Mutating a minibinder against a PPOX class enzyme

An arginine on one of the target's helices offers a binder several holds at once: a positive charge, a long aliphatic stem and a backbone open to hydrogen bonding. Around it, the site combines helices, strands and loops, with polar residues among nonpolar ones. The target is a PPOX class probable F420-dependent enzyme from Amycolatopsis cihanbeyliensis, and the sequence used may be one domain of it.

Target sequence: MAKRTLVRVSKRLPKHPAMARSVVRWKPGVENRPGWRHHVRLTDMTDVLPAPDTPFGDRVRQRLRTEPVIWLVTVGADGTPQPNPVWFLWEDGDTVLTYNLPSAYRMTHIRDRPRVSLHFDSDGDGEDIVILKGTARFAEDQPSALETPAFLEKYRDGMVRVTGSPERFSETYSAAVRIRIEKVRGF

The starting design is a minibinder of 67 residues and three helices: DVDEILDHLARRYRRARRSRRSRRRRRRLIRAVLRDLAFFLMQDFGNGEDGDDLGYITEEDLEEILE

The two are predicted to dock like this:
């Protein structure tokens, strides 16, 4: 049933290469440093994000911590910026983590053009604006979403709803990308 | 994989469509499945070489994918 309908509709969608890729084995626990403490390098947070005791600095952190979706903008070979809504994790550092389909067009964009932007929706009237500028990299050593407790906690219900299980999400969205935040602007 | 995700959403769609709840409640269940499918598709949709022609996906398109 679904296969015949999917084939018919696929003529209207861009060709999606269904590739079985070799899974790069990660090296999780062998880093052997207590990871959560090191991502809280205060100098890095102070240098990148606005001060937390300001209204904007506090709001940026609140949105990064609590918002379920952020717009990731990448640039392809034709130079057109392409925004896509993505799930993301921020853990009080200078990096945003996403898990992606390995075949997503934005993977090719990032490989060739790693400078990206991220932004949240405004309040609808052009206020409450948070825009991030950064550089993306493939994080081949990143554990899967299933093995990343904070990401799993944030999105478990969504994973079940959209993909049926956290295991299915993690197997399918296996391309981890980290975006180093370099500048924040907005109101 | 992608096919398993689409099968999962198709099963949710069929359950929602056959719900014995009120007509209003049934429509809400259907729309929730279609919203989740749309978000899933947006994870891989890009403005590739012909992305401008892709435009947007209608509710009818989403139902065709799941039927």
């Amino acid at each position: 049933m679904a296969k015949r309908t999917l084939v018919r509709v696929s003529k209207r969608l861009p060709k999606h290469p269904a590739m079985a890729r070799s899974v790069v084995r990660w090296k999780p626990g062998v880093e052997n440093r207590p990871g959560w403490r090191h991502h809280v390098r205060l100098t890095d947070m102070t240098d990148v994000l606005p001060a937390p005791d300001t209204p904007f600095g506090d709001r940026v952190r609140q949105r990064l911590r609590t918002e379920p979706v952020i717009w990731l903008v990448t640039v392809g070979a034709d130079g057109t910026p392409q925004p896509n809504p993505v799930w993301f994790l921020w853990e009080d550092g200078d990096t945003v983590l996403t898990y992606n389909l390995p075949s997503a067009y934005r993977m090719t964009h990032i490989r060739d053009r790693p400078r990206v932007s991220l932004h949240f929706d405004s309040d609808g009237d052009g206020e409450d604006i948070v825009i991030l500028k950064g550089t993306a990299r493939f994080a081949e050593d990143q554990p899967s979403a299933l093995e990343t407790p904070a990401f799993l906690e944030k999105y478990r219900d969504g994973m079940v709803r959209v993909t049926g299980s956290p295991e299915r999400f993690s197997e399918t969205y296996s391309a981890a990308v980290r975006i180093r935040i370099e500048k924040v602007r907005g109101f | 994989d992608v096919d398993e995700i689409l099968d999962h959403l198709a099963r949710r769609y069929r359950r929602a469509r056959r719900s014995r709840r009120s007509r209003r409640r049934r429509r809400r269940l259907i729309r929730a499945v279609l919203r989740d499918l749309a978000f899933f598709l947006m994870q891989d949709f890009g403005n590739g070489e012909d992305g401008d022609d892709l435009g947007y996906i209608t509710e009818e398109d989403l139902e065709e994918i799941l039927e």

All structures here are computed rather than measured, so every effect on binding is a prediction.

That arginine is target Arg161, met by binder helices 1 and 2. Helix 2 also lies against the strand bearing target Pro85, while helix 3 meets the target's N-terminal helix. Mutations always refer to the binder. Each variant is made from, and compared with, the working design, the best so far.

His8Met + Asn47Ser is predicted to bind far more weakly. Binder His8, in helix 1, hydrogen bonds to the backbone of target Val160, Arg161 and Gly164, and loop residue Asn47 makes a backbone hydrogen bond to target Gln82. The variant has no reliable pose. Methionine cannot reproduce the imidazole's hydrogen bonds, a plausible cause, though the pair leaves that unproven.

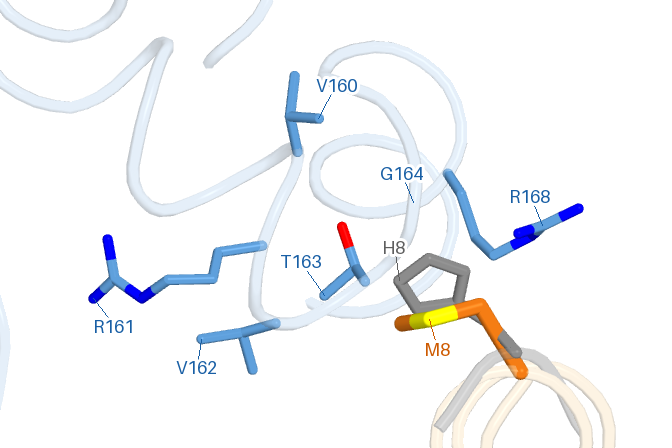
His8Met beside target Val160 to Gly164 and Arg168, with the old side chain gray, the new one orange and target residues blue. These views use one predicted model apiece and draw its polar contacts as dashes; the discussion ignores those that don't recur across predictions.

Asp36Lys + Glu64Lys comes out far behind in the prediction. Binder Asp36, in helix 2, forms a salt bridge with target Arg161 and rests on Val162; Glu64, in helix 3, touches target Thr5. No convincing complex emerges. Lysine at 36 would turn attraction into repulsion, although either charge reversal could contribute.

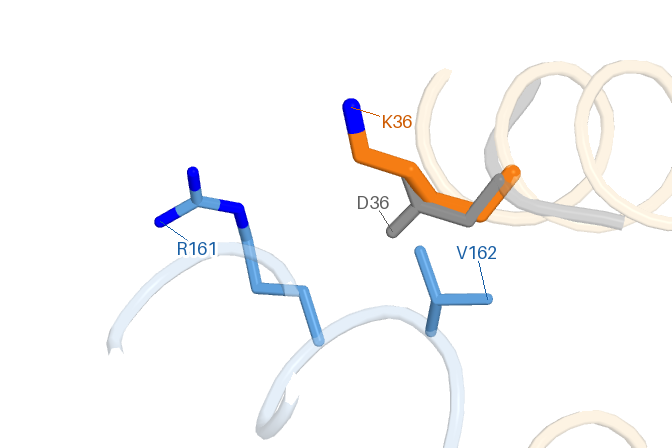
Asp36Lys with target Arg161 and Val162.

For Asp36Tyr + Asp44Tyr, the predicted effect is strongly negative. Bulky rings replace both the salt-bridging Asp36 and Asp44, which lies in helix 2 against target His16 and Leu101. Again the binder cannot be placed with confidence. Both failed pairs remove the acid facing target Arg161, suggesting that it matters, but crowding at 44 is also possible.

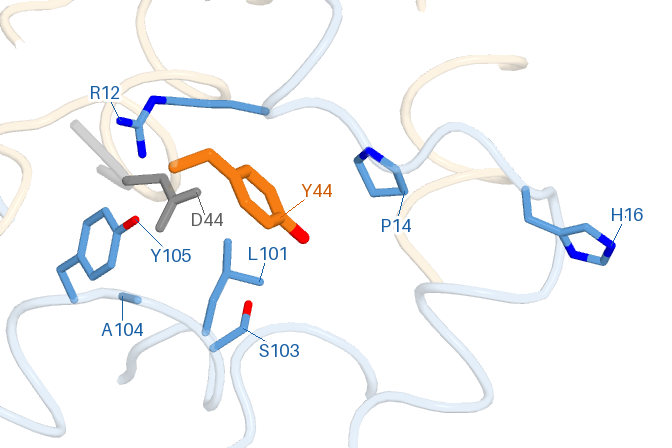
Asp44Tyr near target His16, Leu101 and Tyr105.

Leu9Val + Glu67Leu is predicted to destabilize the complex. Binder Leu9, in helix 1, packs against target Val162, which the shorter valine only grazes. At the binder's C-terminus, residue 67 loses its backbone hydrogen bond to target Thr5. New polar contacts, including a salt bridge from binder Asp44 to target Arg106, apparently do not compensate.

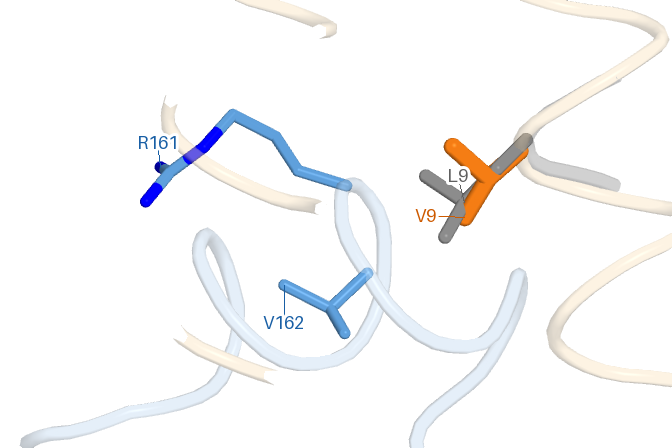
Leu9Val with target Arg161 and Val162.

Leu6Met + Met42Arg is predicted to be deleterious. Binder residue 6, in helix 1, has little target contact either way. Met42, in helix 2, covers target Pro85, whereas arginine merely brushes Asn84 and Arg106. The binder shifts, and its Arg12, Phe39 and Phe45 slip off target Arg161, Pro85 and Leu13, respectively. A positive charge near target Arg106 may be unwelcome.

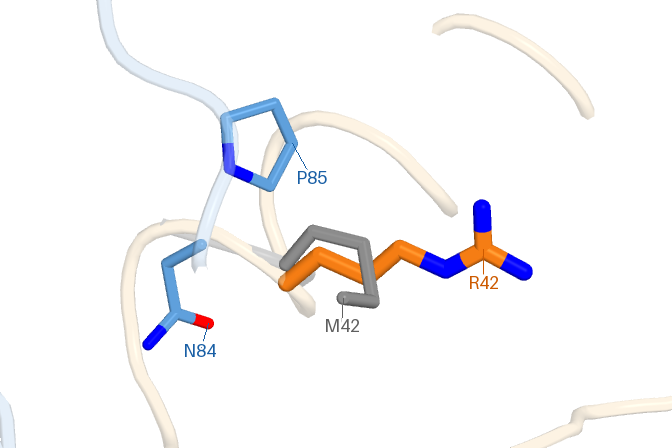
Met42Arg with target Asn84 and Pro85.

Glu64Asp + Ile65Arg is predicted to be neutral. These helix 3 positions give up their packing on target Thr5 and Val9, the pose moves, and binder Phe45 leaves target Leu13. Since all this costs nothing evident, the end of helix 3 is probably a minor support. The starting design remains the working design.

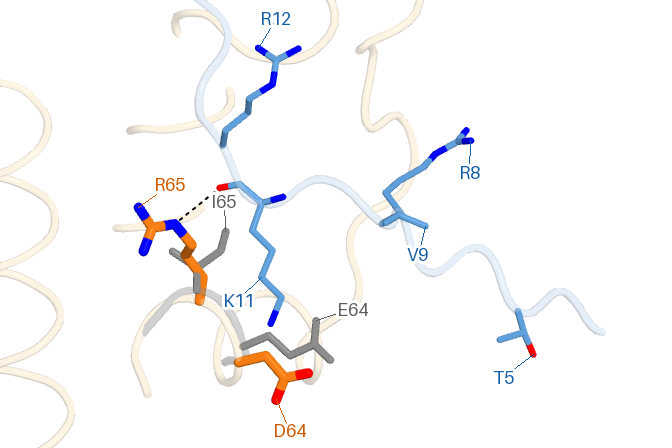
Ile65Arg and Glu64Asp near target Thr5, Arg8, Val9 and Arg12.

With Glu4Tyr + Phe39Tyr, the complex is predicted to be greatly destabilized. Binder Glu4, in helix 1, pairs with target Arg168, and Phe39, in helix 2, sits against target Val69, Pro85 and Trp87. The variant finds no dependable pose. Removing the salt bridge or pushing a hydroxyl into that nonpolar patch could each be responsible.

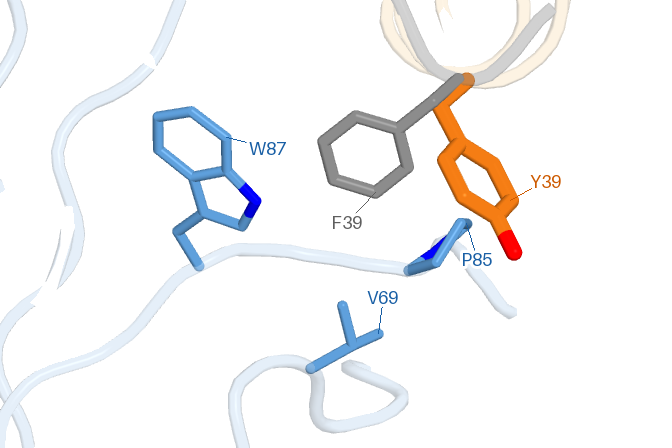
Phe39Tyr with target Val69, Pro85 and Trp87.

Gln43Met + Asp44Ser is predicted to bind more tightly. In helix 2, residue 43 keeps its backbone hydrogen bond to target Arg106 and its packing on Tyr173, and as methionine also reaches Val86 and Trp87. Ser44 stays against target Leu101 and hydrogen bonds to Tyr173. Binder Phe45 gains target Leu101, while binder Arg12 and Asn47 lose some packing. A flexible nonpolar chain beside a small hydroxyl seems to suit this largely hydrophobic surface, though their shares are unresolved. Both mutations enter the working design.

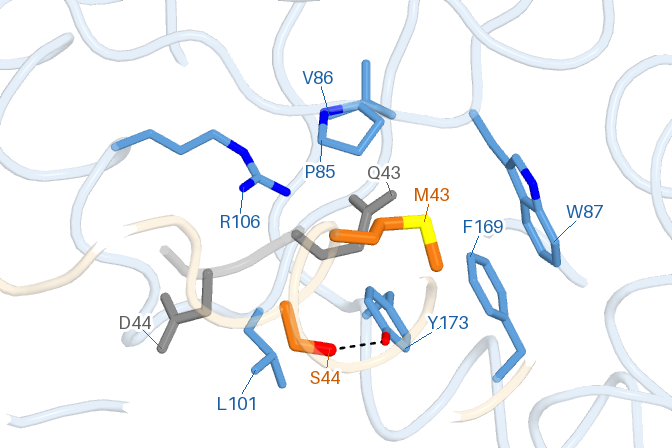
Gln43Met and Asp44Ser among target Val86, Trp87, Leu101, Arg106 and Tyr173.

Ile5Leu + Glu64Asn is predicted to bind much more weakly. Binder Ile5, in helix 1, nestles against target Thr163, Arg168 and Thr172, but leucine retains only Thr163. Asn64 drops the hydrogen bond and packing that glutamate makes with target Thr5. Because an earlier variant tolerates losing contact at 64, the altered branching at 5 is the likelier cause.

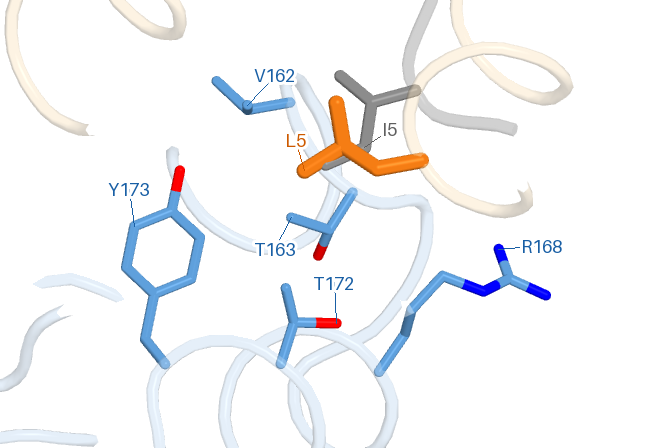
Ile5Leu with target Thr163, Arg168, Thr172 and Tyr173.

Asp50Leu + Leu54Glu comes out level in the prediction. Both lie in the loop between binder helices 2 and 3, where Asp50 skims target Gln82 and Leu54 meets target Arg12 through packing and a backbone hydrogen bond. The pose shifts and neither replacement holds a steady contact, so these interactions look dispensable. The pair is not kept.

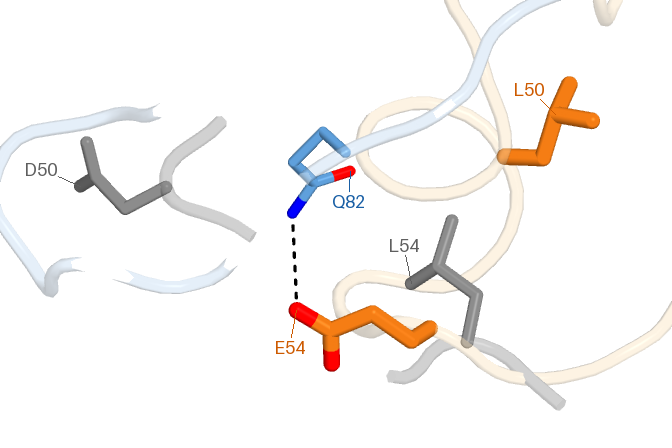
Asp50Leu and Leu54Glu with target Gln82, the old binder overlaid on the new pose.

His8Val has a large negative predicted effect. Valine still packs on target Thr163 and Gly164, but the hydrogen bonds to the backbone of Val160, Arg161 and Gly164 disappear. Binder Phe40 gains target Val162 and binder Arg11 moves away from the like charge of target Arg168, without rescuing the variant. This single mutation isolates position 8 and, in line with His8Met, suggests that nonpolar packing cannot replace histidine's polar ring.

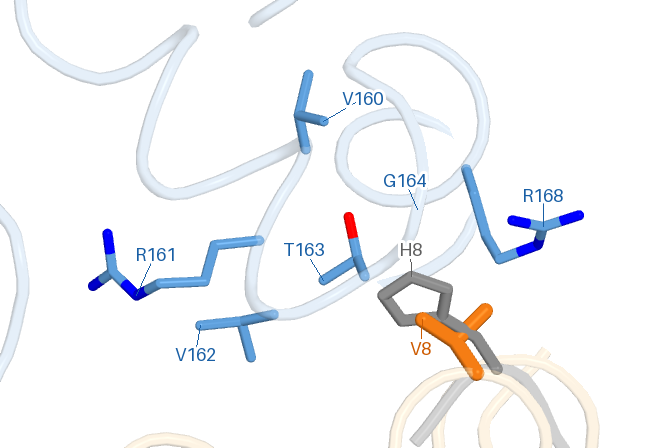
His8Val beside target Val160 to Gly164 and Arg168.

Asp53Glu leaves predicted binding essentially unchanged. The loop aspartate has no lasting target contact, and the longer glutamate only just reaches target Arg12. Binder Asn47 regains its packing on target Gln82, to no clear benefit. Merely bringing an acid near an arginine seems insufficient, and Asp53 stays.

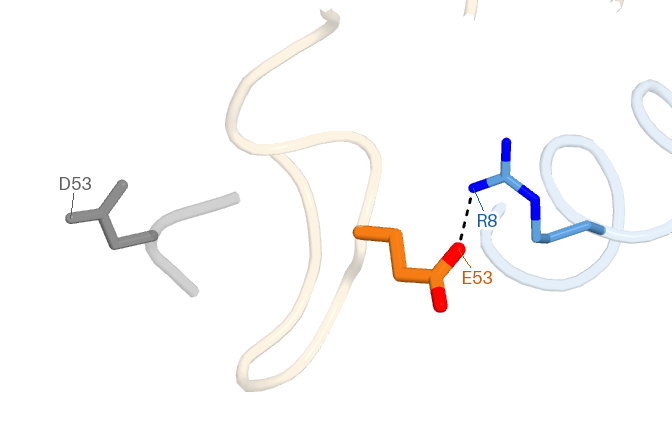
Asp53Glu with target Arg8, the old binder overlaid on the new pose.

For Gly51Asp + Asp52Gly, the predicted effect is negligible. The swap moves an acid one step along the binder's loop and removes faint contacts with target Gln82 and Arg12. There is apparently little here to lose, and the working design stands.

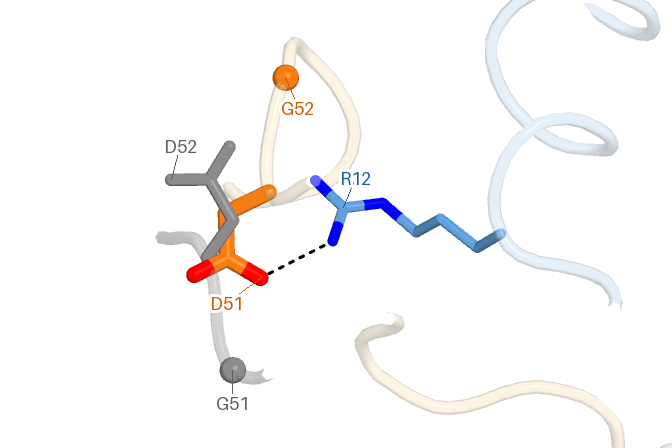
Asp52Gly and Gly51Asp with target Arg12, the old binder overlaid on the new pose.

Asp53Asn + Glu64Gln is predicted to bind about as well as the working design. With both acids turned into amides, Asn53 grazes target Tyr105 and Gln64 lets go of target Thr5. Neither is adopted, but this further tolerance at 64 strengthens the inference that Ile5Leu drives the earlier loss.

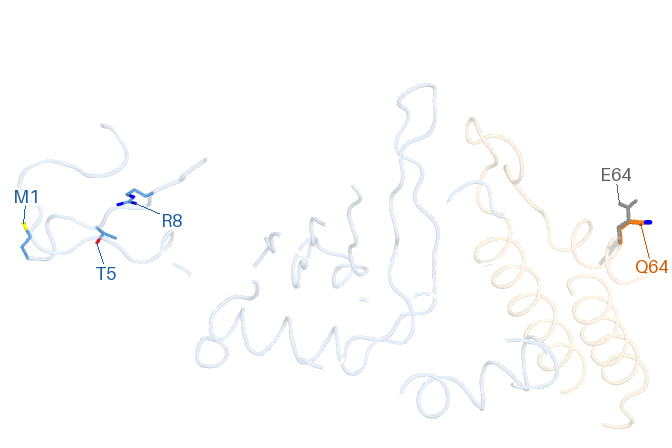
Glu64Gln near target Met1, Thr5 and Arg8.

Asn47Gly is predicted to be beneficial. Just past binder helix 2, asparagine lightly touches target Gln82, Pro83 and Asn84; glycine is equally tentative against Gln82, Asn84, Tyr105 and His109. The contacts do not explain the gain, although glycine may let the loop turn with less strain. Gly47 joins the working design.

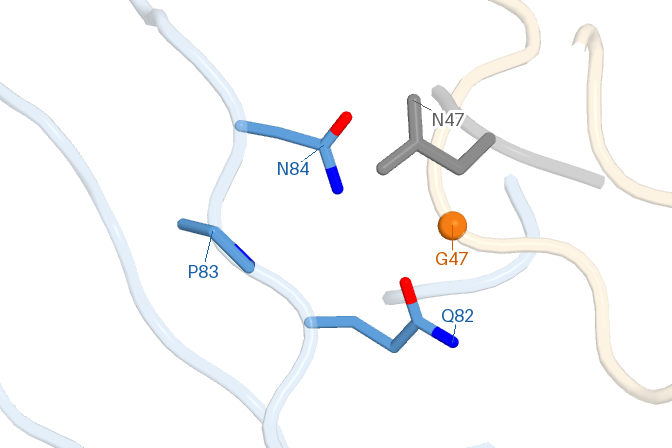
Asn47Gly with target Gln82, Pro83 and Asn84.

Phe45Gly + Gly55Asp comes out behind in the prediction. Binder Phe45, at the end of helix 2, packs on target Leu13 and Leu101, while glycine leaves only glancing contacts, including target Asn84 and Arg106. Loop position 55 has no steady partner in either form. The pose shifts, and packing gained by binder Ser44 and Glu49 falls short. Losing the ring between the leucines is the probable cost, though aspartate could also restrict the loop.

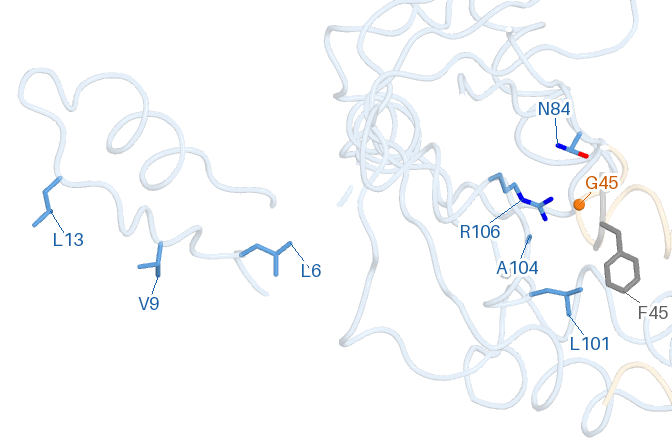
Phe45Gly near target Leu13, Asn84, Leu101 and Arg106.

Phe40Val + Met42Glu is predicted to stabilize the complex. In helix 2, Phe40 leans on target Tyr173, whereas valine scarcely reaches it or Val162. Glu42 preserves the packing on target Pro85 and adds a backbone hydrogen bond to Asn84. Binder Ile5 now meets target Tyr173, and binder Asp52 hydrogen bonds to target Tyr105. The smaller residue 40 may make room for Ile5, and an acid may suit the vicinity of target Arg106 better than arginine does, but neither mutation is tested alone. Both are carried forward.

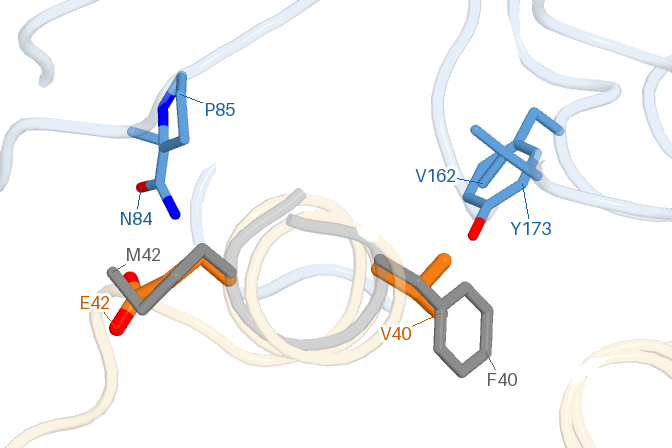
Met42Glu and Phe40Val with target Asn84, Pro85, Val162 and Tyr173.

Glu49Trp is predicted to bind more weakly. In the binder's loop, Glu49 packs on target Asp78 and hydrogen bonds to its backbone despite their like charges. Tryptophan settles on target Gln82 instead, the pose shifts, and binder Asp52 loses target Tyr105. The large ring seems to displace polar contacts worth more than its own packing.

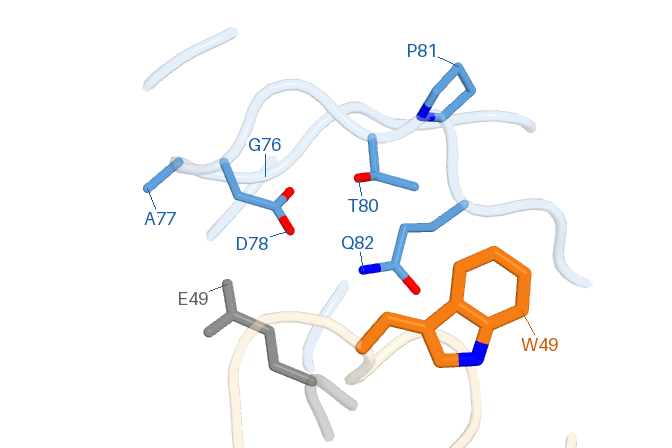
Glu49Trp near target Asp78 and Gln82.

The best design overall carries Phe40Val + Met42Glu + Gln43Met + Asp44Ser + Asn47Gly. It comes out far ahead of the start in the prediction, with a confidently modeled interface.

Final sequence: DVDEILDHLARRYRRARRSRRSRRRRRRLIRAVLRDLAFVLEMSFGGGEDGDDLGYITEEDLEEILE

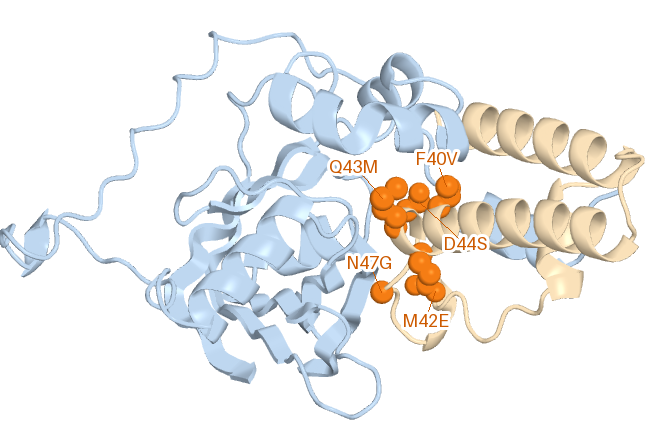
The final complex, with the target pale blue, the binder pale orange and side chains that differ from the start as orange spheres.

On helix 1, the predictions favor histidine at binder position 8, hydrogen bonding to the target backbone around Arg161. Less directly, since the evidence comes from paired mutations, they favor isoleucine at 5 against target Thr163 and Thr172, leucine at 9, and acids at 4 and 36 facing target Arg168 and Arg161.

On helix 2, they favor phenylalanine at 39 for the target's Val69, Pro85 and Trp87 patch, and at 45 for its Leu13 and Leu101. Around target Pro85 and Tyr173, the preferred combination is a smaller nonpolar residue at 40, glutamate at 42, methionine at 43 and serine at 44. The following loop does best with glycine at 47 and glutamate at 49.

The predictions argue against a nonpolar residue at 8 or tryptophan at 49 and, more tentatively, against removing those arginine-facing acids, placing a positive charge at 42 or stripping the ring from 45. Binder positions 50 to 54, 64 and 65 look more forgiving, but the mutations tried there bring no predicted gain.